Q: The target is an endoribonuclease L-PSP from Agaricomycetes: MASVQKINSDENPKHTHILSHATKVPGLIFLSGQTPVGQDGKVVAGGIKEHTAQCITNLGNVLKAAGSSWENVVKVNVYLKNMDDFGSMNEVYEKLLPAPKPARTCIQAAKLPNDVDVEIEAIAAY

The starting nanobody is: EVQLVESGGGTVQPGGSLRLSCEVSGTSFRLIGMGWDRQAPGKQRELVATITENDTLRYADSVKGRFAISRDKDKNTVYLEMNNLKPEDTAVYYCDVIVILRSPGKLVDSWGQGTQVTVSS

Predicted starting complex, target first:
């Protein structure tokens, strides 16, 4: 029987009726996308820079709960409401993630949950 | 804008210890990253240690096991405990922070003036 763990961080809002914050298999952790919500489930104040920082914090909380860290992340997907935010998002992303950076894809999505301006997901080793 | 007040530098003998501190103050802000860089004469500035708002720690390989970064969330203060100091640790140490100012939601990098650490044989 394959080893699969379902992981949720108490530091993030849970939606366990539809997803776990992460699933962990031998060698890899798959993290659900995080929108820029605080612990109360509401989008935090500010613009794309504060929202990017919050997504990164939310993923960090899940990485910790899963026994990993940002330095073990192997792939990131960034979804933007508007690609005009690419530069501002990158400014925060560059400063907050450890070097060397993981592989990344960034695309503009037609619509994100709750019409947010950014969502970020990750895959990590451990 | 935010202001950084660094303290704790000085001169010690090899094997000695120092504790640096950096207090961050200012108008309504969210402190998302903080840490220490250093610059020795004639060398490029290098990262020493960082701590994030979710307590993720990172250290340069050259200081692992000897230095410890920590913070006091209530005082917006970051500390660097430096043990078993070596002559090659001699440098100006800079506190650095990444904050988001809540009005207008602007991300700001800020660095302190630096504090000298000298390890002399």
């Amino acid at each position: 029987m394959a080893s699969v763990q379902k992981i949720n961080s108490d530091e993030n809002p849970k939606h366990t009726h539809i997803l776990s914050h992460a699933t962990k298999v031998p060698g890899l952790i798959f993290l659900s996308g995080q929108t820029p919500v605080g612990q109360d489930g509401k989008v935090v104040a500010g613009g794309i820079k504060e929202h990017t920082a919050q997504c990164i914090t939310n993923l960090g909380n899940v990485l910790k709960a899963a026994g990993s860290s940002w330095e073990n992340v192997v792939k990131v997907n960034v979804y933007l409401k508007n690609m005009d935010d690419f530069g501002s998002m990158n400014e925060v992303y560059e400063k907050l993630l450890p070097a060397p950076k993981p592989a990344r894809t960034c695309i503009q999505a037609a619509k994100l949950p709750n019409d947010v301006d950014v969502e970020i997901e990750a895959i990590a080793a451990y | 804008e935010v202001q950084l007040v660094e303290s704790g530098g000085g001169t010690v003998q090899p094997g000695g210890s120092l504790r640096l501190s950096c207090e961050v103050s200012g108008t309504s802000f969210r402190l998302i990253g903080m840490g220490w860089d250093r610059q020795a004469p004639g060398k490029q500035r290098e990262l020493v240690a960082t701590i994030t708002e979710n307590d993720t720690l990172r250290y340069a390989d050259s200081v692992k096991g000897r230095f410890a970064i920590s913070r006091d969330k209530d005082k917006n203060t970051v500390y660097l405990e430096m043990n078993n100091l070596k002559p090659e640790d001699t440098a100006v140490y800079y506190c650095d922070v990444i904050v988001i100012l809540r009005s207008p939601g602007k991300l700001v990098d800020s660095w302190g003036q630096g504090t000298q650490v000298t390890v002399s044989s």

A: The structures and binding effects here are model predictions, so experiments might show something different.

Q: Numbering sequentially along each chain, what does R58Q in the binder's CDR2 do?

A: The design ranks higher. Arginine packs against the target's loop residue P98. Glutamine keeps that contact and adds a hydrogen bond to the backbone of target A99, which its shorter, neutral side chain may be better placed to make. The change is carried forward.

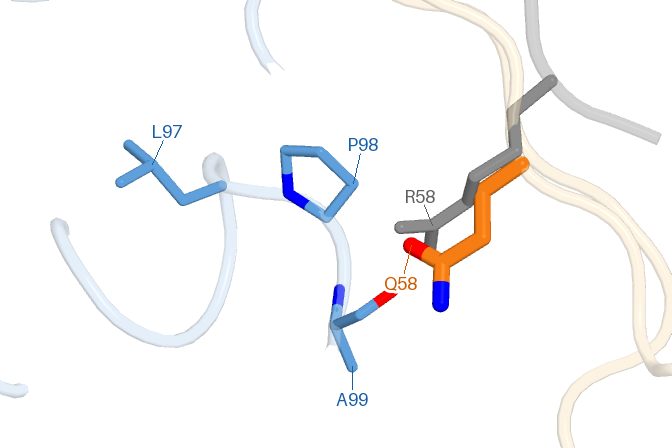
R58Q beside target L97, P98 and A99, with the old side chain gray, the new one orange and target residues blue. These views use one predicted model apiece and draw its polar contacts as dashes; the text goes by what most predictions agree on, which may be fewer bonds.

Q: What about K106Y in CDR3?

A: Predicted binding is much weaker, so lysine stays. It only grazes target E50, yet with tyrosine the model cannot place the binder reliably. Losing a positive charge near the glutamate might matter, but such a faint contact does not explain the size of the drop.

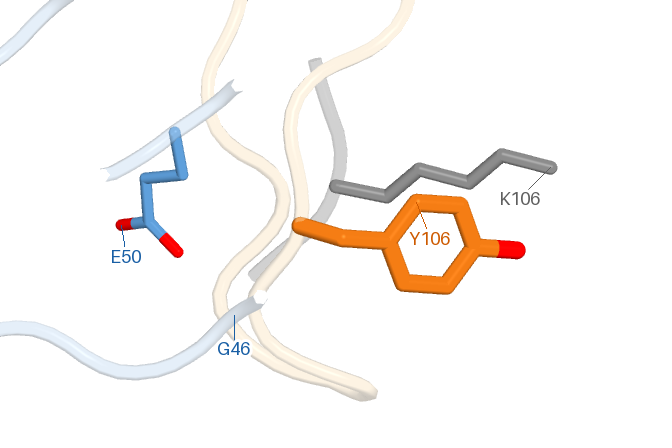
K106Y with target G46 and E50.

Q: And I32W in CDR1?

A: This design ranks far lower. Isoleucine makes a hydrophobic contact with target L96, while the tryptophan version has no dependable binding pose. The double ring is probably too large for the space, and I32 is retained.

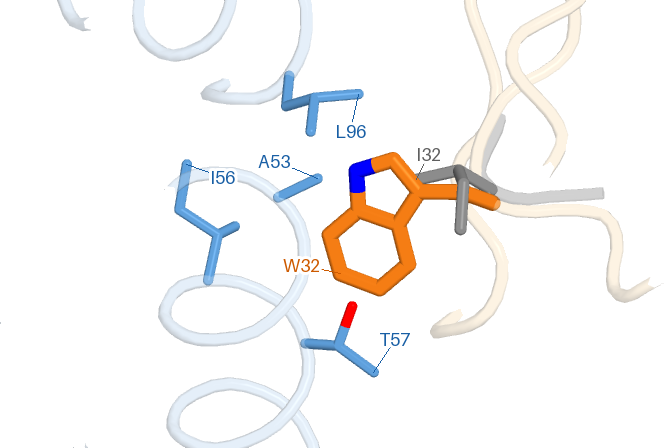
I32W with target A53, I56, T57 and L96.

Q: How do R30H, N54R and I98R fare together, one in each CDR?

A: The design is much less likely to bind, by the model, and all three are dropped. Beforehand, binder R30 hydrogen-bonds to target Q54, binder N54 touches target G60 and hydrogen-bonds to N61, and binder I98 lies against target K95. Afterwards no trustworthy pose emerges. Arginine at 98 could repel that lysine, but no single change can be blamed.

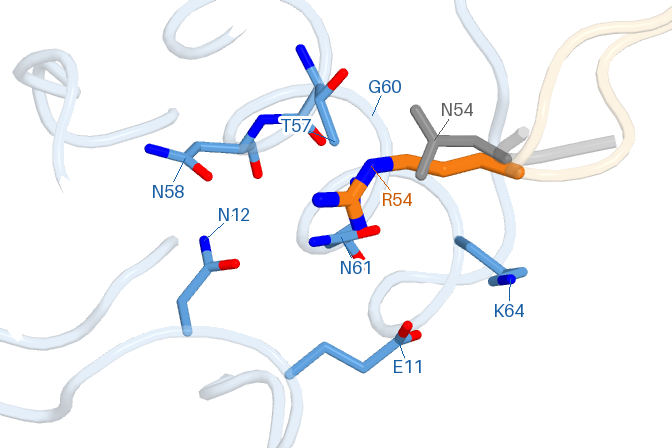
N54R, laid onto the earlier design's pose, with target T57, G60, N61 and K64.

Q: What does I98S do alone?

A: Predicted affinity is about the same. Packing against target K95 gives way to a hydrogen bond with it. Lysine has both a greasy stem and a polar tip, so either kind of partner seems to serve. The best design so far keeps isoleucine.

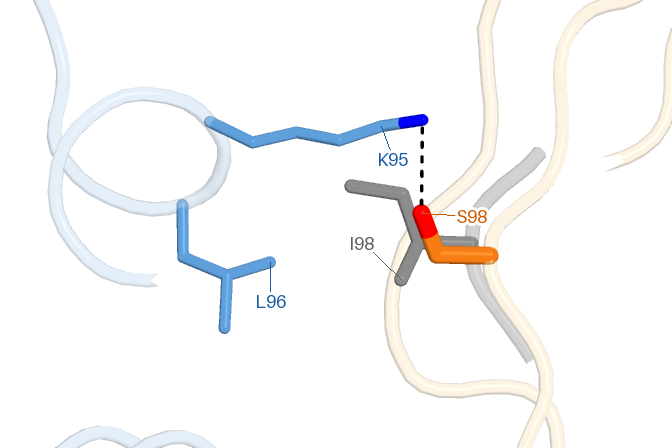
I98S with target K95 and L96.

Q: What happens with N54G in CDR2?

A: The design is expected to be a weaker binder and is set aside. Asparagine reaches G60 and N61 on a target helix, whereas glycine makes no lasting contact. Removing the side chain probably costs that grip and may loosen the loop.

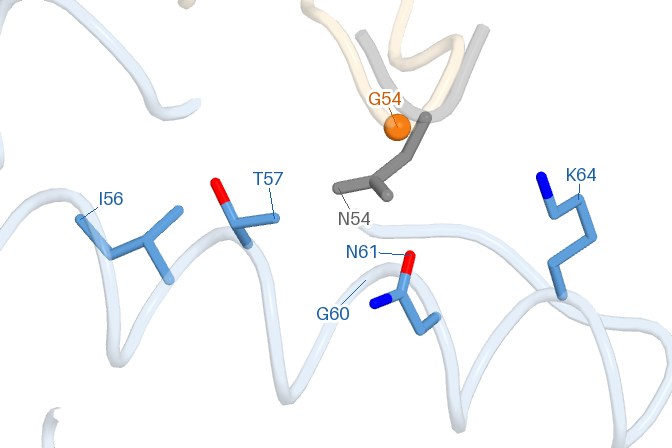
N54G with target T57, G60, N61 and K64.

Q: And N54S?

A: Predicted affinity increases. Serine gives up the hydrogen bond to target N61 but packs against both G60 and N61, and binder D55 gains a salt bridge with target K64. A small side chain may let the loop settle closer while still touching the helix. This becomes the best design so far.

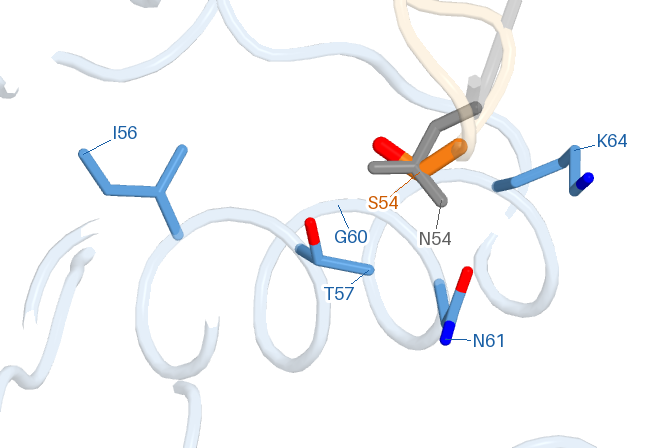
N54S with target T57, G60, N61 and K64.

Q: What does S54F do to that design?

A: It ranks lower, so serine stays. Phenylalanine adds target T57 to the G60 and N61 contacts, but its neighbors suffer: binder D55 loses its salt bridge to target K64, and binder T56 and Q58 come off target W70 and P98, respectively. The ring seems to prop CDR2 away from the surface.

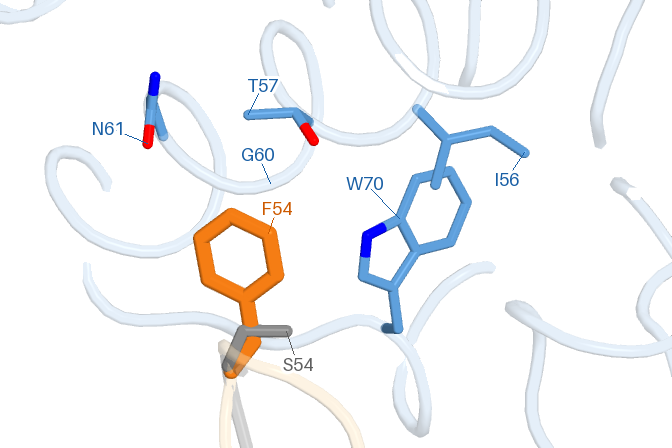
S54F, with the old binder laid onto the new pose, near target T57, G60, N61 and W70.

Q: How about R30Y in CDR1?

A: Predicted affinity decreases sharply, and the change is discarded. Arginine hydrogen-bonds to target Q54, and with tyrosine the model finds no convincing arrangement. A rigid ring may be unable to reproduce the reach of that long, flexible donor.

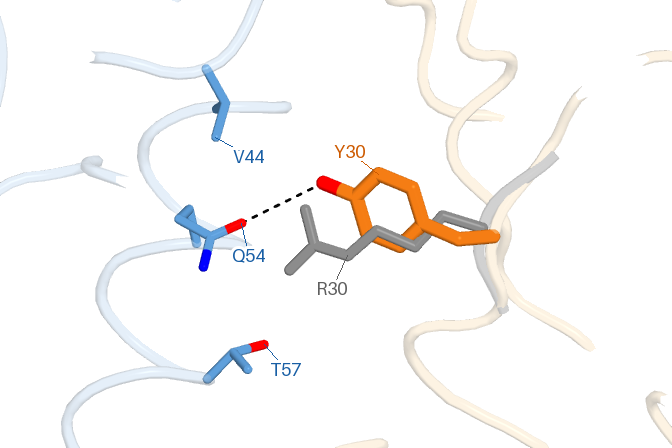
R30Y with target V44, Q54 and T57.

Q: What comes of L107M in CDR3?

A: The ranking is essentially unchanged. Both residues pack against target E50 and V92 and hydrogen-bond to E50 through their backbone, although binder I32 loses touch with target L96 in this design. The two similarly sized hydrophobic side chains appear interchangeable, and leucine remains in the best design so far.

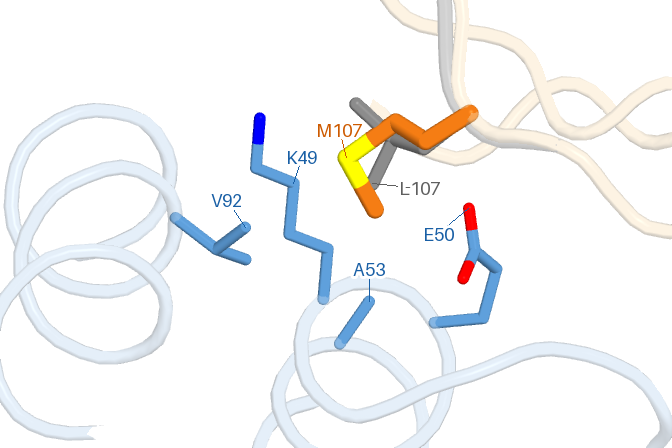
L107M with target K49, E50, A53 and V92.

Q: And E53D in CDR2?

A: Predicted binding holds about level, so the change is not adopted. Aspartate touches and hydrogen-bonds to target T57 just as glutamate does. The threonine apparently accepts a carboxylate on either length of side chain.

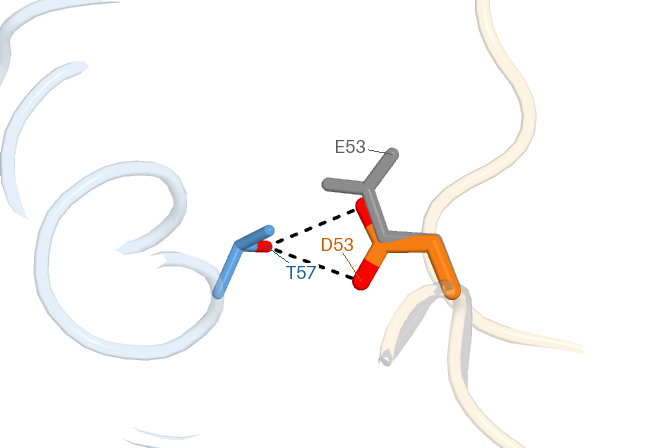
E53D with target T57.

Q: What does L107K do?

A: The design is expected to be a far weaker binder. The binder shifts to a different pose, in which lysine has no stable contact to replace leucine's with target E50 and V92. Although a glutamate is nearby, this spot probably needs hydrophobic packing more than an opposite charge. Leucine is kept.

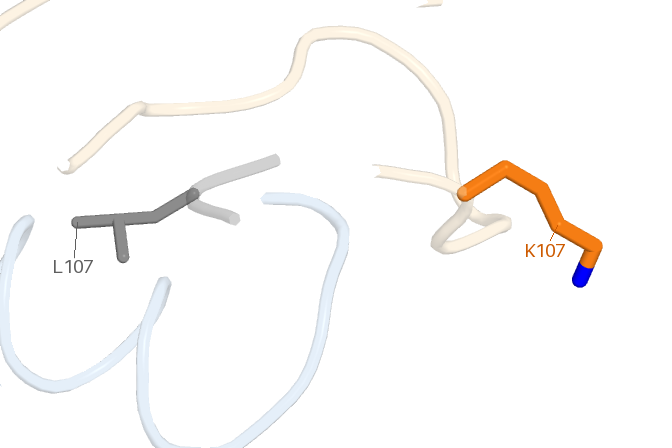
L107K, with the old binder laid onto the new pose and no target residue close enough to draw.

Q: How does I100H in CDR3 fare?

A: It ranks about the same and is not carried forward. Isoleucine rests on target E50. Histidine does too, while also touching target V44 and hydrogen-bonding to the backbone of A45, and binder L107 picks up target A53. The contacts do not explain why these additions bring no predicted gain.

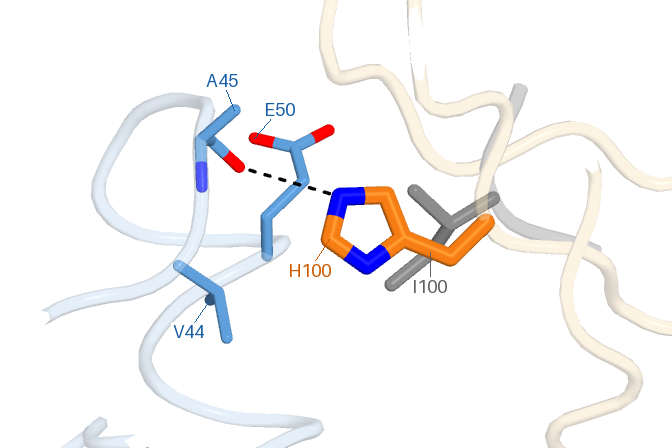
I100H with target V44, A45 and E50.

Q: What about G33R in CDR1, combined with G105A and L107M in CDR3?

A: Predicted binding is stronger, and all three enter the best design so far. Binder G33 has no consistent contact, but arginine hydrogen-bonds to the backbone of target K95 and packs against L96. Binder G105 only brushes target A45, G46 and E50, while alanine sits against A45. M107 preserves leucine's contacts, and binder Q58 loses its hydrogen bond to target A99. Since L107M alone makes little difference, the side chains replacing the glycines are the likelier source of the gain, though neither is tested separately.

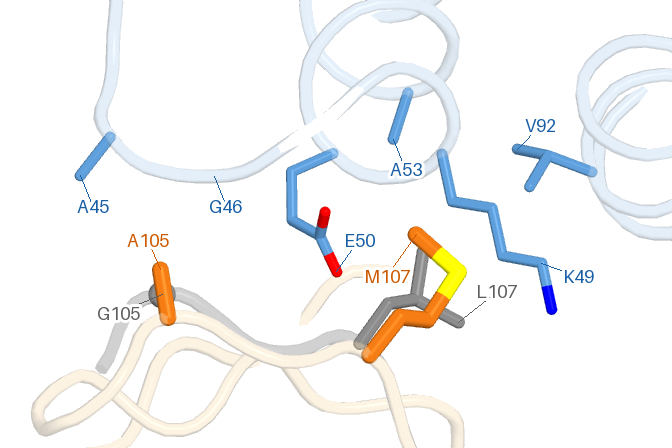
L107M and G105A with target A45, G46, E50 and V92.

Q: What happens with L31V, S54F and R102P together?

A: The design ranks much lower, and none is kept. Binder positions 31 in CDR1 and 102 in CDR3 have no persistent target contact before or after. Phenylalanine at 54 adds target N61 to serine's contacts with T57 and G60, but binder R33, D55 and T56 lose their contacts with target L96, K64 and W70, respectively. This resembles the earlier S54F design, though the other two changes could affect loop shape.

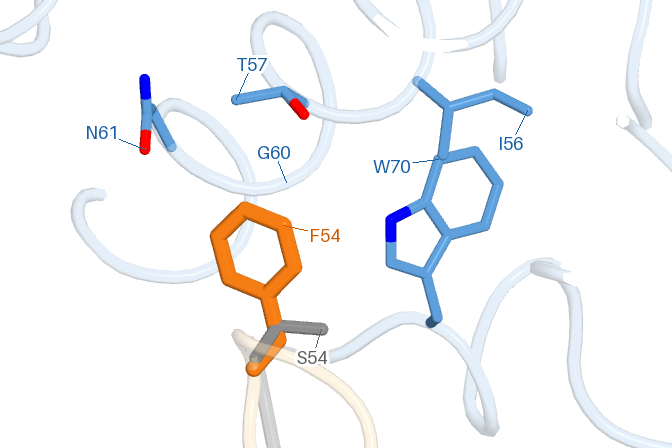
S54F, with the old binder laid onto the new pose, near target T57, G60, N61 and W70.

Q: And S54F by itself on the best design so far?

A: By the model, it is far less likely to bind, so serine remains. The ring again touches target T57, G60 and N61, and binder R33, D55 and T56 lose the same contacts. S54F is therefore enough for a large predicted loss without the other two changes, probably because its bulk displaces its neighbors.

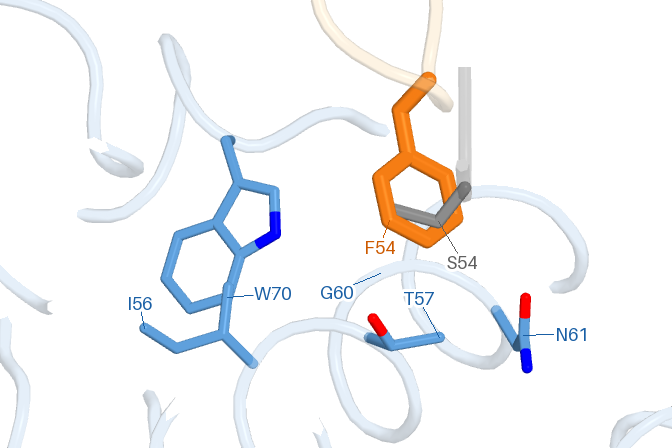
S54F with target T57, G60, N61 and W70.

Q: Which design is best overall?

A: The one carrying G33R, N54S, R58Q, G105A and L107M. It ranks far higher than the start, and the model is confident in its interface: EVQLVESGGGTVQPGGSLRLSCEVSGTSFRLIRMGWDRQAPGKQRELVATITESDTLQYADSVKGRFAISRDKDKNTVYLEMNNLKPEDTAVYYCDVIVILRSPAKMVDSWGQGTQVTVSS

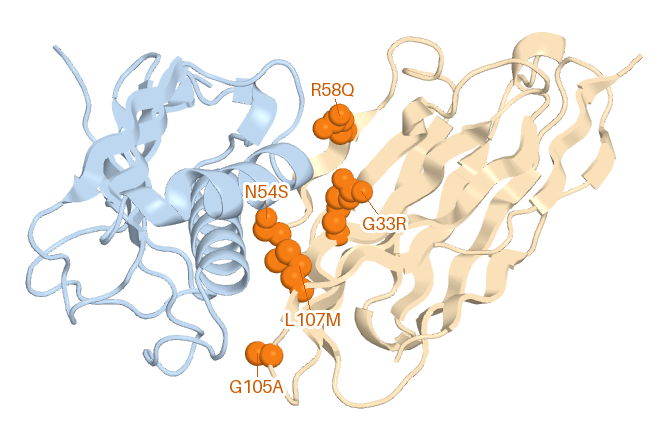
The whole final complex, with the target pale blue, the binder pale orange and side chains that differ from the start shown as orange spheres.

Q: What does this target want from a binder?

A: The predictions favor hydrophobic side chains of moderate size against its helices: isoleucine at binder position 32 for target L96, and leucine or methionine at 107 for target E50 and V92. Around these they favor polar partners, with binder R30 for target Q54, either acidic residue at 53 for target T57, and binder D55 and D109 for target K64 and K95.

In CDR2 they favor a small serine at 54 against target G60, with binder T56 on target W70 and Q58 on target P98. Binder R33 at target K95 and L96, and A105 at target A45, are favored as part of a combined change. Binder positions 98 and 100 tolerate the polar replacements serine and histidine, respectively.

The predictions argue against the aromatic rings tried at binder positions 30, 32, 54 and 106, against glycine at 54, and against lysine at 107. An extra contact at one position is a poor trade when its neighbors lose theirs.